Target, ribonuclease P protein component 1 from TACK group archaea: MIKTFVSTIGSRMKIIWSPNKSQIGIEGVIIDDTKNTLVIMDDKGAIYRIGKKGCLFEIKIGNKILKVSGDDLLGDYVRRLEKI

Starting binder, a 122-residue nanobody (VHH): QVQLVESGGGLVQAGASLRLSCAASGSIDSDSIIKFGWYRQAPGKQRELVAAIVSGGSITNYADSVKGRFTISRDRAKNMVYLQMNSLKPEDTAVYYCNFVEVGDDGQEESWGQGTQVTVSS

The two are predicted to dock like this:
Amino acid sequence: MIKTFVSTIGSRMKIIWSPNKSQIGIEGVIIDDTKNTLVIMDDKGAIYRIGKKGCLFEIKIGNKILKVSGDDLLGDYVRRLEKI
Amino acid sequence: QVQLVESGGGLVQAGASLRLSCAASGSIDSDSIIKFGWYRQAPGKQRELVAAIVSGGSITNYADSVKGRFTISRDRAKNMVYLQMNSLKPEDTAVYYCNFVEVGDDGQEESWGQGTQVTVSS
């Protein structure tokens, strides 16, 4: 699993696994990246707040699709930069 | 609670342009995640997303059928949201609705306008 993605806002993502089974398969564009959550908007305009912990995401960066653990995304963008 | 009033609809010929306006009034938390959207509903069909614009305006989403022809924009100073509709086709005929969503820690607040009719003749 690739752990180096620093900024997620504006990227498309798909939830591959979640402790909340109803979230599996939700797909959209990331519109916010908070300490514990990603907020996404799907192609129908629905907005979901997704907890990061315990989730596995696919995130599209350029032409590549990366599998990213939600645990590796804990902390907002600024806090993650400070830990590098 | 945000209130929304649409305007700018009408009857036009195919190939024409229209600009829809949505006036938003009420209290909007500047720190909240917000979305404005234009939806449309043709007779006998479900309401569908046409375009959406989020918070800072850099994230937009468009239905495939309108990409390249329609542009959503926001004027924060005037609390206005616009839908510029170019190269209109008869299949764009529908009632167009403005939508607002504010995402808070304890849920979402959602508002809809009453709609404005757009009719595109062949």

The site lay mostly on the target's strands, where hydrophobic Val29, Ile31, Val39, Met41 and Ile47 were bordered by charged Asp32 and Arg49, with Ile9 and Lys44 in nearby loops. The starting nanobody engaged it through all three CDR loops and part of the framework. Residues are numbered sequentially along each chain, not by an antibody scheme. All structures and binding outcomes here were computed, not measured. Each design was made from the best one so far, called the baseline.

## Design 1: I59A + G104S

I59A + G104S likely made the nanobody a looser binder than the starting sequence, which remained the baseline. In CDR2, Ile59 had packed against the target's Ile9, Val29 and Ile31, while Gly104 in CDR3 only grazed target Arg49. The variant could not be placed reliably. Alanine may be too short for that hydrophobic patch, but the two swaps were not separated here.

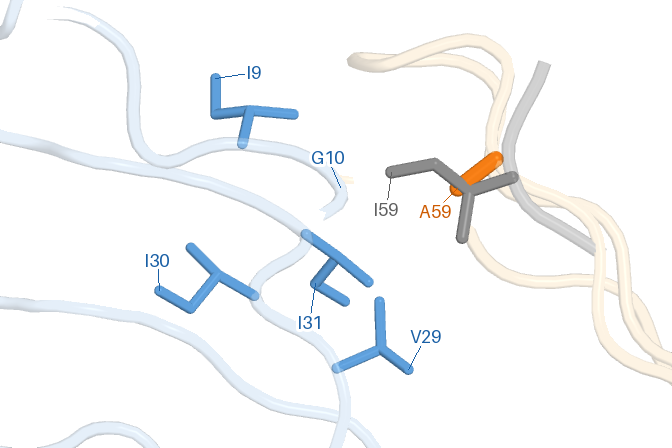
I59A beside target Ile9, Val29 and Ile31, with the old side chain in gray, the new one in orange and target residues in blue. Each close-up shows one of several predicted models, with close polar atoms joined by dashes; the text goes by what most predictions agree on, which may be fewer bonds.

## Design 2: K35V

K35V gave a better predicted interface and became the baseline. Lys35 in CDR1 had lain against target Met41 and Ile47 and hydrogen-bonded to the Gly45 backbone; valine kept only the Ile47 contact. The binder also lost Tyr39's hydrogen bond to the target's Lys44 backbone and Val54's contact with Met41. These losses do not explain a gain, but removing a charge from a hydrophobic surface may have outweighed them.

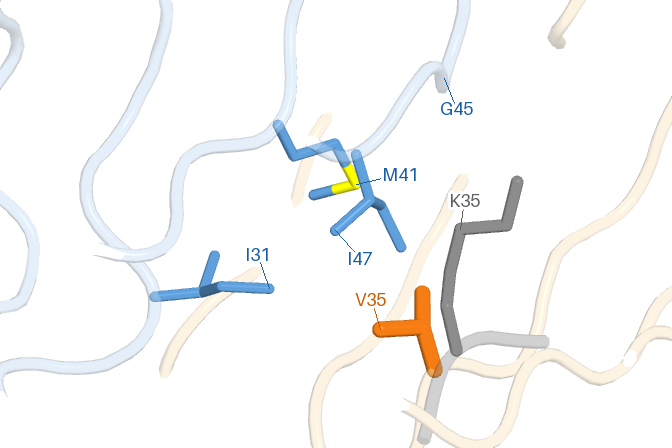
K35V with target Ile31, Met41, Gly45 and Ile47.

## Design 3: G104S

Introducing G104S alone left predicted binding intact, and the swap was not kept. In this baseline, binder residue 104 hydrogen-bonded to target Arg49 through its backbone, which serine did as well as glycine. This pointed to I59A as the likelier cause of the loss in design 1, although the background differed.

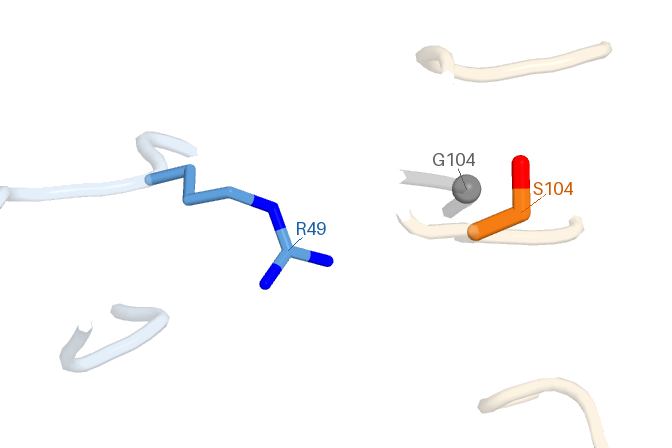
G104S beside target Arg49.

## Design 4: G56R + G57T + D105E

G56R + G57T + D105E likely made the binder tighter, and all three were carried forward. CDR2 positions 56 and 57 had no stable target contact before or after, and CDR3 residue 105 only brushed target Arg49 as either acid. Elsewhere, binder Ile33 gained packing against target Val39, and Val35 against Met41. Replacing two flexible glycines may have steadied CDR2, but no single swap could be credited.

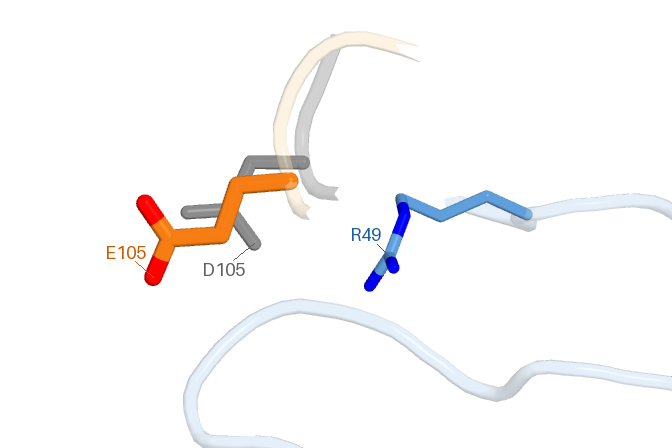
D105E beside target Arg49.

## Design 5: V35Y

The predicted interface for V35Y was far worse than the baseline's, and valine stayed. Binder Val35 had packed against target Met41 and Ile47, whereas the tyrosine variant had no dependable pose. A rigid ring probably did not fit a space that had accommodated both compact valine and flexible lysine.

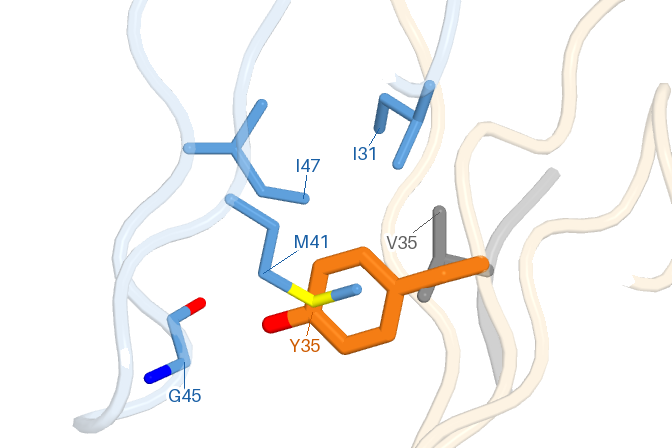
V35Y, laid onto the earlier design's pose, with target Ile31, Met41, Gly45 and Ile47.

## Design 6: I33Y + V54L + G104R

Introducing I33Y + V54L + G104R sharply lowered predicted binding, and the set was discarded. Binder Ile33 (CDR1) had rested on target Asp32 and Val39, Val54 (CDR2) on Ile31, and the Gly104 backbone had bonded to Arg49. No reliable pose remained. All three swaps added bulk, and one put a positive charge near Arg49, so crowding or repulsion could have been responsible.

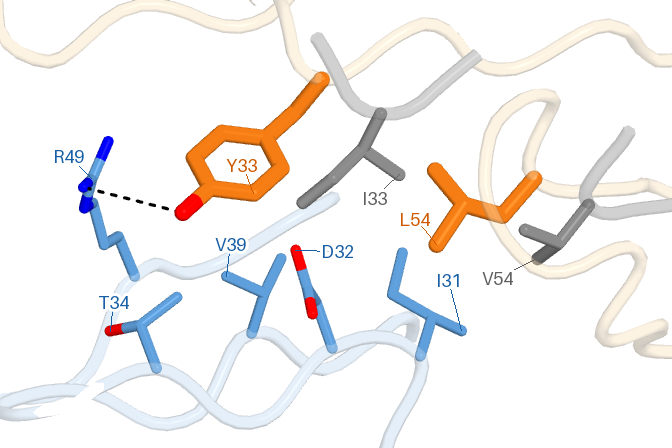
I33Y and V54L with target Ile31, Asp32, Val39 and Arg49.

## Design 7: I59V + G104T

I59V + G104T likely tightened binding and became the baseline. Binder Ile59 had contacted target Ile9 and Gly10, and the shorter valine retained Gly10. Thr104 preserved the backbone hydrogen bond to target Arg49. No new contact accounted for the gain, which could have come from either swap.

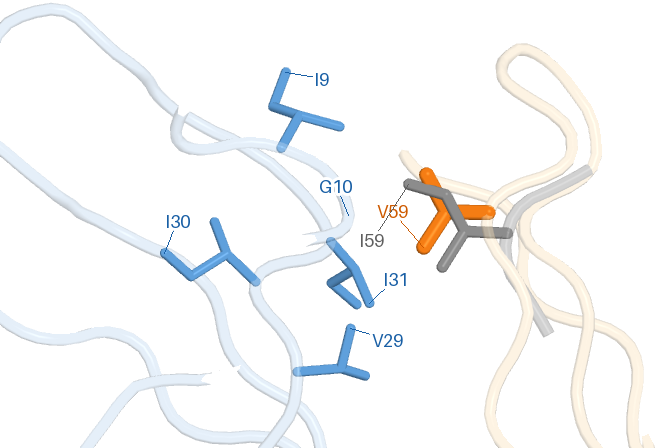
I59V with target Ile9, Gly10, Val29 and Ile31.

## Design 8: G107S

G107S gave a predicted interface about equal to the baseline's and was not adopted. Neither glycine nor serine at this CDR3 position made lasting contact with the target, so the added hydroxyl apparently had no partner there.

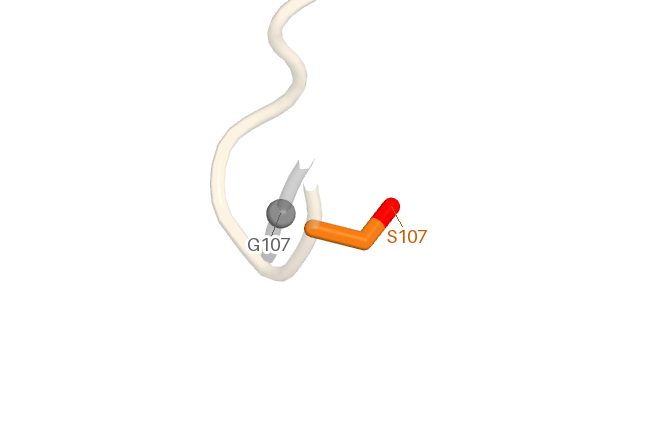
G107S, with no target residue close enough to be drawn.

## Design 9: A52P + N61H + V103I

Introducing A52P + N61H + V103I greatly reduced predicted binding, and the baseline stood. Binder Asn61 in CDR2 had packed against target Val29 and Met41 and hydrogen-bonded to the Asp42 backbone; histidine kept only Val29. Pro52 (CDR2) still met Met41, and Ile103 (CDR3) still met Ile47. Binder Gln108 lost its hydrogen bond to the Ile47 backbone, while binder Arg56 gained a salt bridge to Asp32. The two lost hydrogen bonds were a plausible cause, though proline may also have strained the binder's backbone.

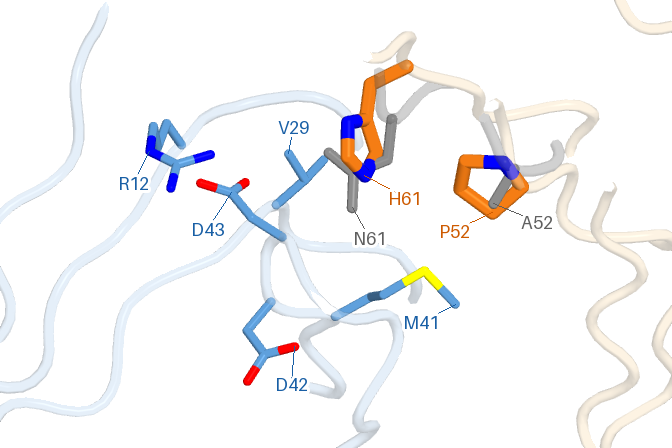
N61H and A52P with target Arg12, Val29, Met41, Asp42 and Asp43.

## Design 10: I33L

I33L likely made the nanobody a tighter binder and was carried forward. Leucine kept this CDR1 position's contacts with target Asp32 and Val39 and added Ile31. Because leucine is the same size as isoleucine but branches farther from the backbone, the gain probably reflected a better fit to the hydrophobic surface.

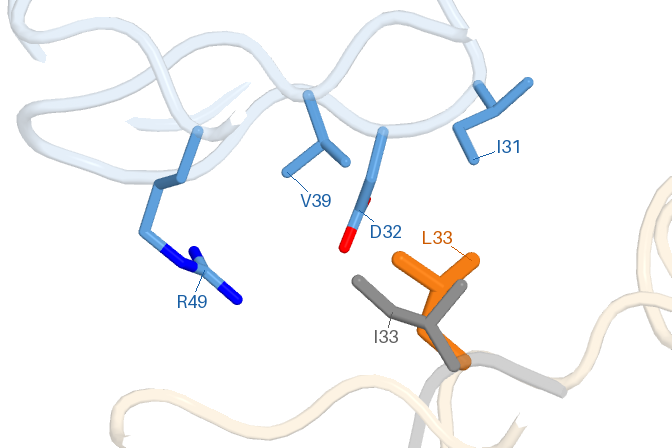
I33L with target Ile31, Asp32, Val39 and Arg49.

## Design 11: S32A + I34N + V54A

The predicted interface for S32A + I34N + V54A roughly matched the baseline's, and none was kept. Binder positions 32 and 34 in CDR1 had no persistent target contact either way, and Ala54 still touched target Ile31. Binder Arg56 formed a salt bridge with Asp32, while Thr57 packed against Ile9 and hydrogen-bonded to the Ile31 backbone. The smaller residue at 54 may have let CDR2 settle closer, without net benefit.

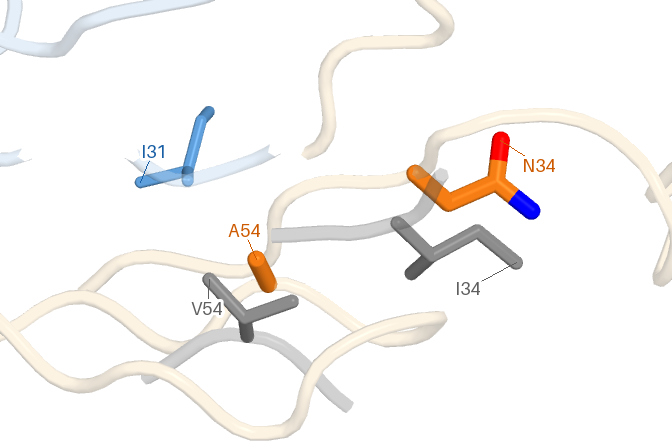
V54A and I34N with target Ile31.

## Design 12: V59F

Introducing V59F lowered predicted binding, so valine was retained. Binder Val59, which in this baseline contacted target Ile9 and Gly10, gave way to a ring touching Gly10, Val29 and Ile31. The binder's Arg56 again paired with Asp32, but its Leu33 lost Ile31, and both Val35 and Asn61 lost Met41. The ring appeared to gain its own contacts by displacing the rest of the interface.

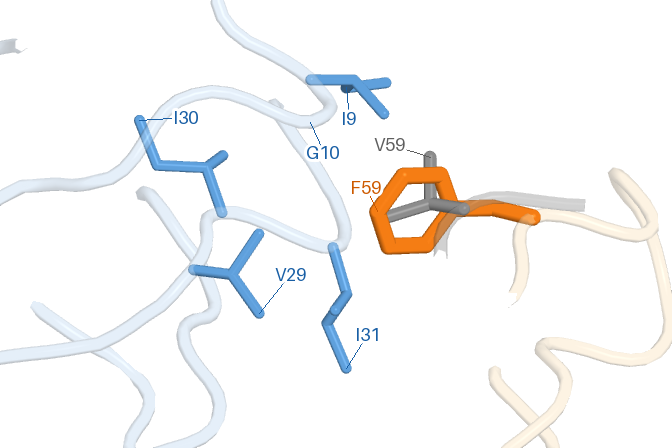
V59F with target Ile9, Gly10, Val29 and Ile31.

## Design 13: D31S

D31S likely made the binder neither tighter nor looser, and it was left out. This CDR1 position had no regular target contact as either residue, so its negative charge seemed to matter little.

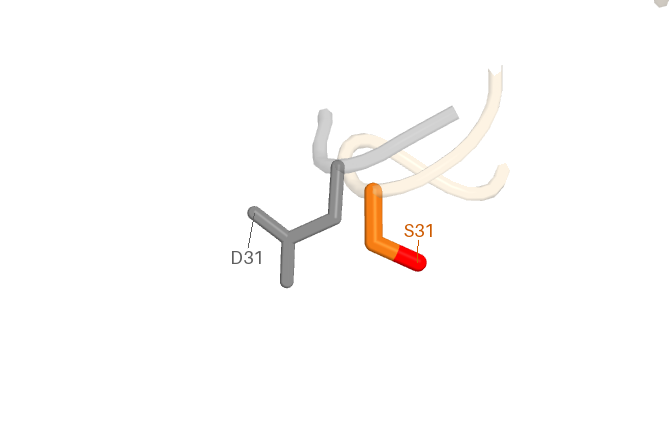
D31S, with no target residue near enough to be shown.

## Design 14: E109T

The predicted interface for E109T was comparable to the baseline's, which stayed in place. Neither glutamate nor threonine at this CDR3 position engaged the target consistently, so there was no evident interaction to lose.

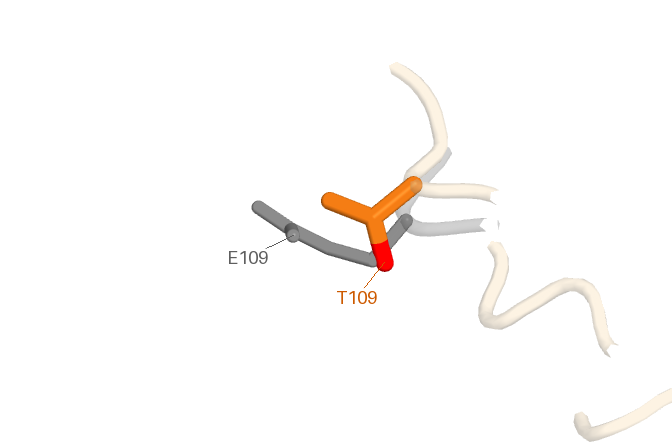
E109T, with no target residue within drawing range.

## Design 15: L33I + V54A

Introducing L33I + V54A left predicted binding about the same, and the pair was not kept. Returning to isoleucine cost binder position 33 its contact with target Ile31, which Ala54 still touched. The binder's Arg56 and Thr57 gained the same contacts as in design 11, which shared V54A. These may have offset the loss of leucine.

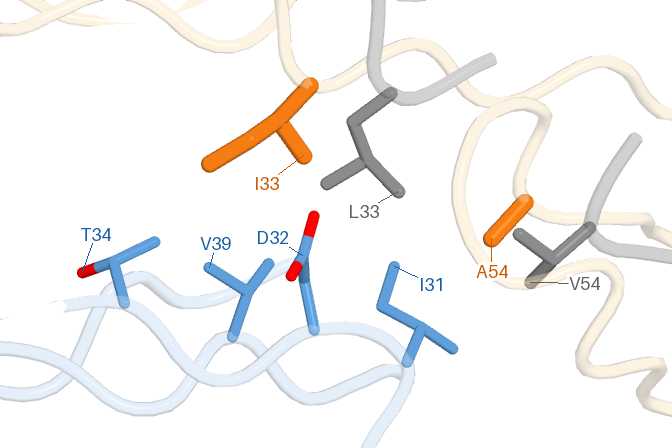
L33I and V54A with target Ile31, Asp32, Thr34 and Val39.

## Design 16: T60V

T60V likely left the binder no tighter or looser, and the baseline was unchanged. This CDR2 residue only skimmed target Val29 before and after, probably too lightly for the exchange of a hydroxyl for a methyl to matter.

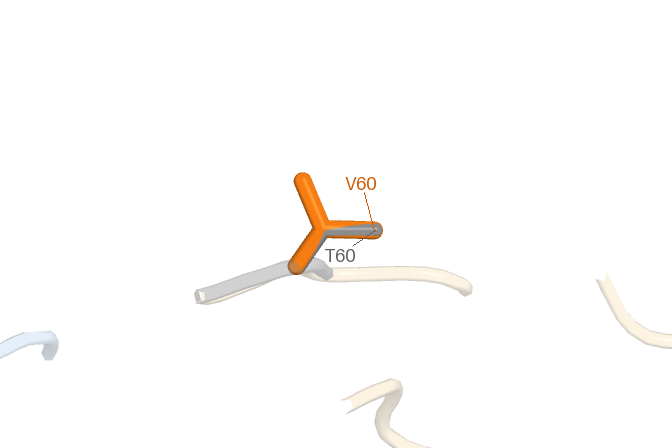
T60V, with no target residue close enough to appear.

## Final design and site requirements

The best overall was design 10, carrying I33L + K35V + G56R + G57T + I59V + G104T + D105E. Its predicted binding was far better than the starting nanobody's, and its interface was modelled with confidence.

Final sequence: QVQLVESGGGLVQAGASLRLSCAASGSIDSDSLIVFGWYRQAPGKQRELVAAIVSRTSVTNYADSVKGRFTISRDRAKNMVYLQMNSLKPEDTAVYYCNFVEVTEDGQEESWGQGTQVTVSS

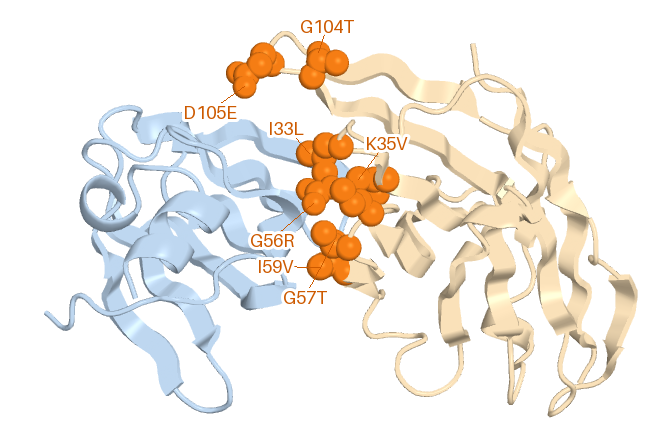
The final complex, with the target in pale blue, the binder in pale orange and side chains that differ from the start as orange spheres.

The predictions favored small to medium aliphatic side chains over the target's hydrophobic strands. On the binder, these were Leu33 against Ile31, Asp32 and Val39; Val35 and Ala52 against Met41; Val54 (or alanine) against Ile31; Val59 against Ile9 and Gly10; and Val101 and Val103 against Ile47. Framework Leu49 also rested on target Lys44.

Polar contacts completed the modelled interface. The binder's Asn61 and Gln108 hydrogen-bonded to the target backbone at Asp42 and Ile47, while its residue 104 backbone and acidic Glu105 held Arg49. Glycine, serine and threonine all suited position 104.

The predictions argued against aromatic rings at binder positions 35 and 59, lysine at 35 and, less certainly, alanine at 59. Added bulk at 33, 54 and 104, and changes at 52, 61 and 103, were disfavored only as groups. Single swaps at the peripheral positions 31, 60, 107 and 109 offered no predicted gain, and an extra salt bridge to target Asp32 did not compensate for disturbed packing.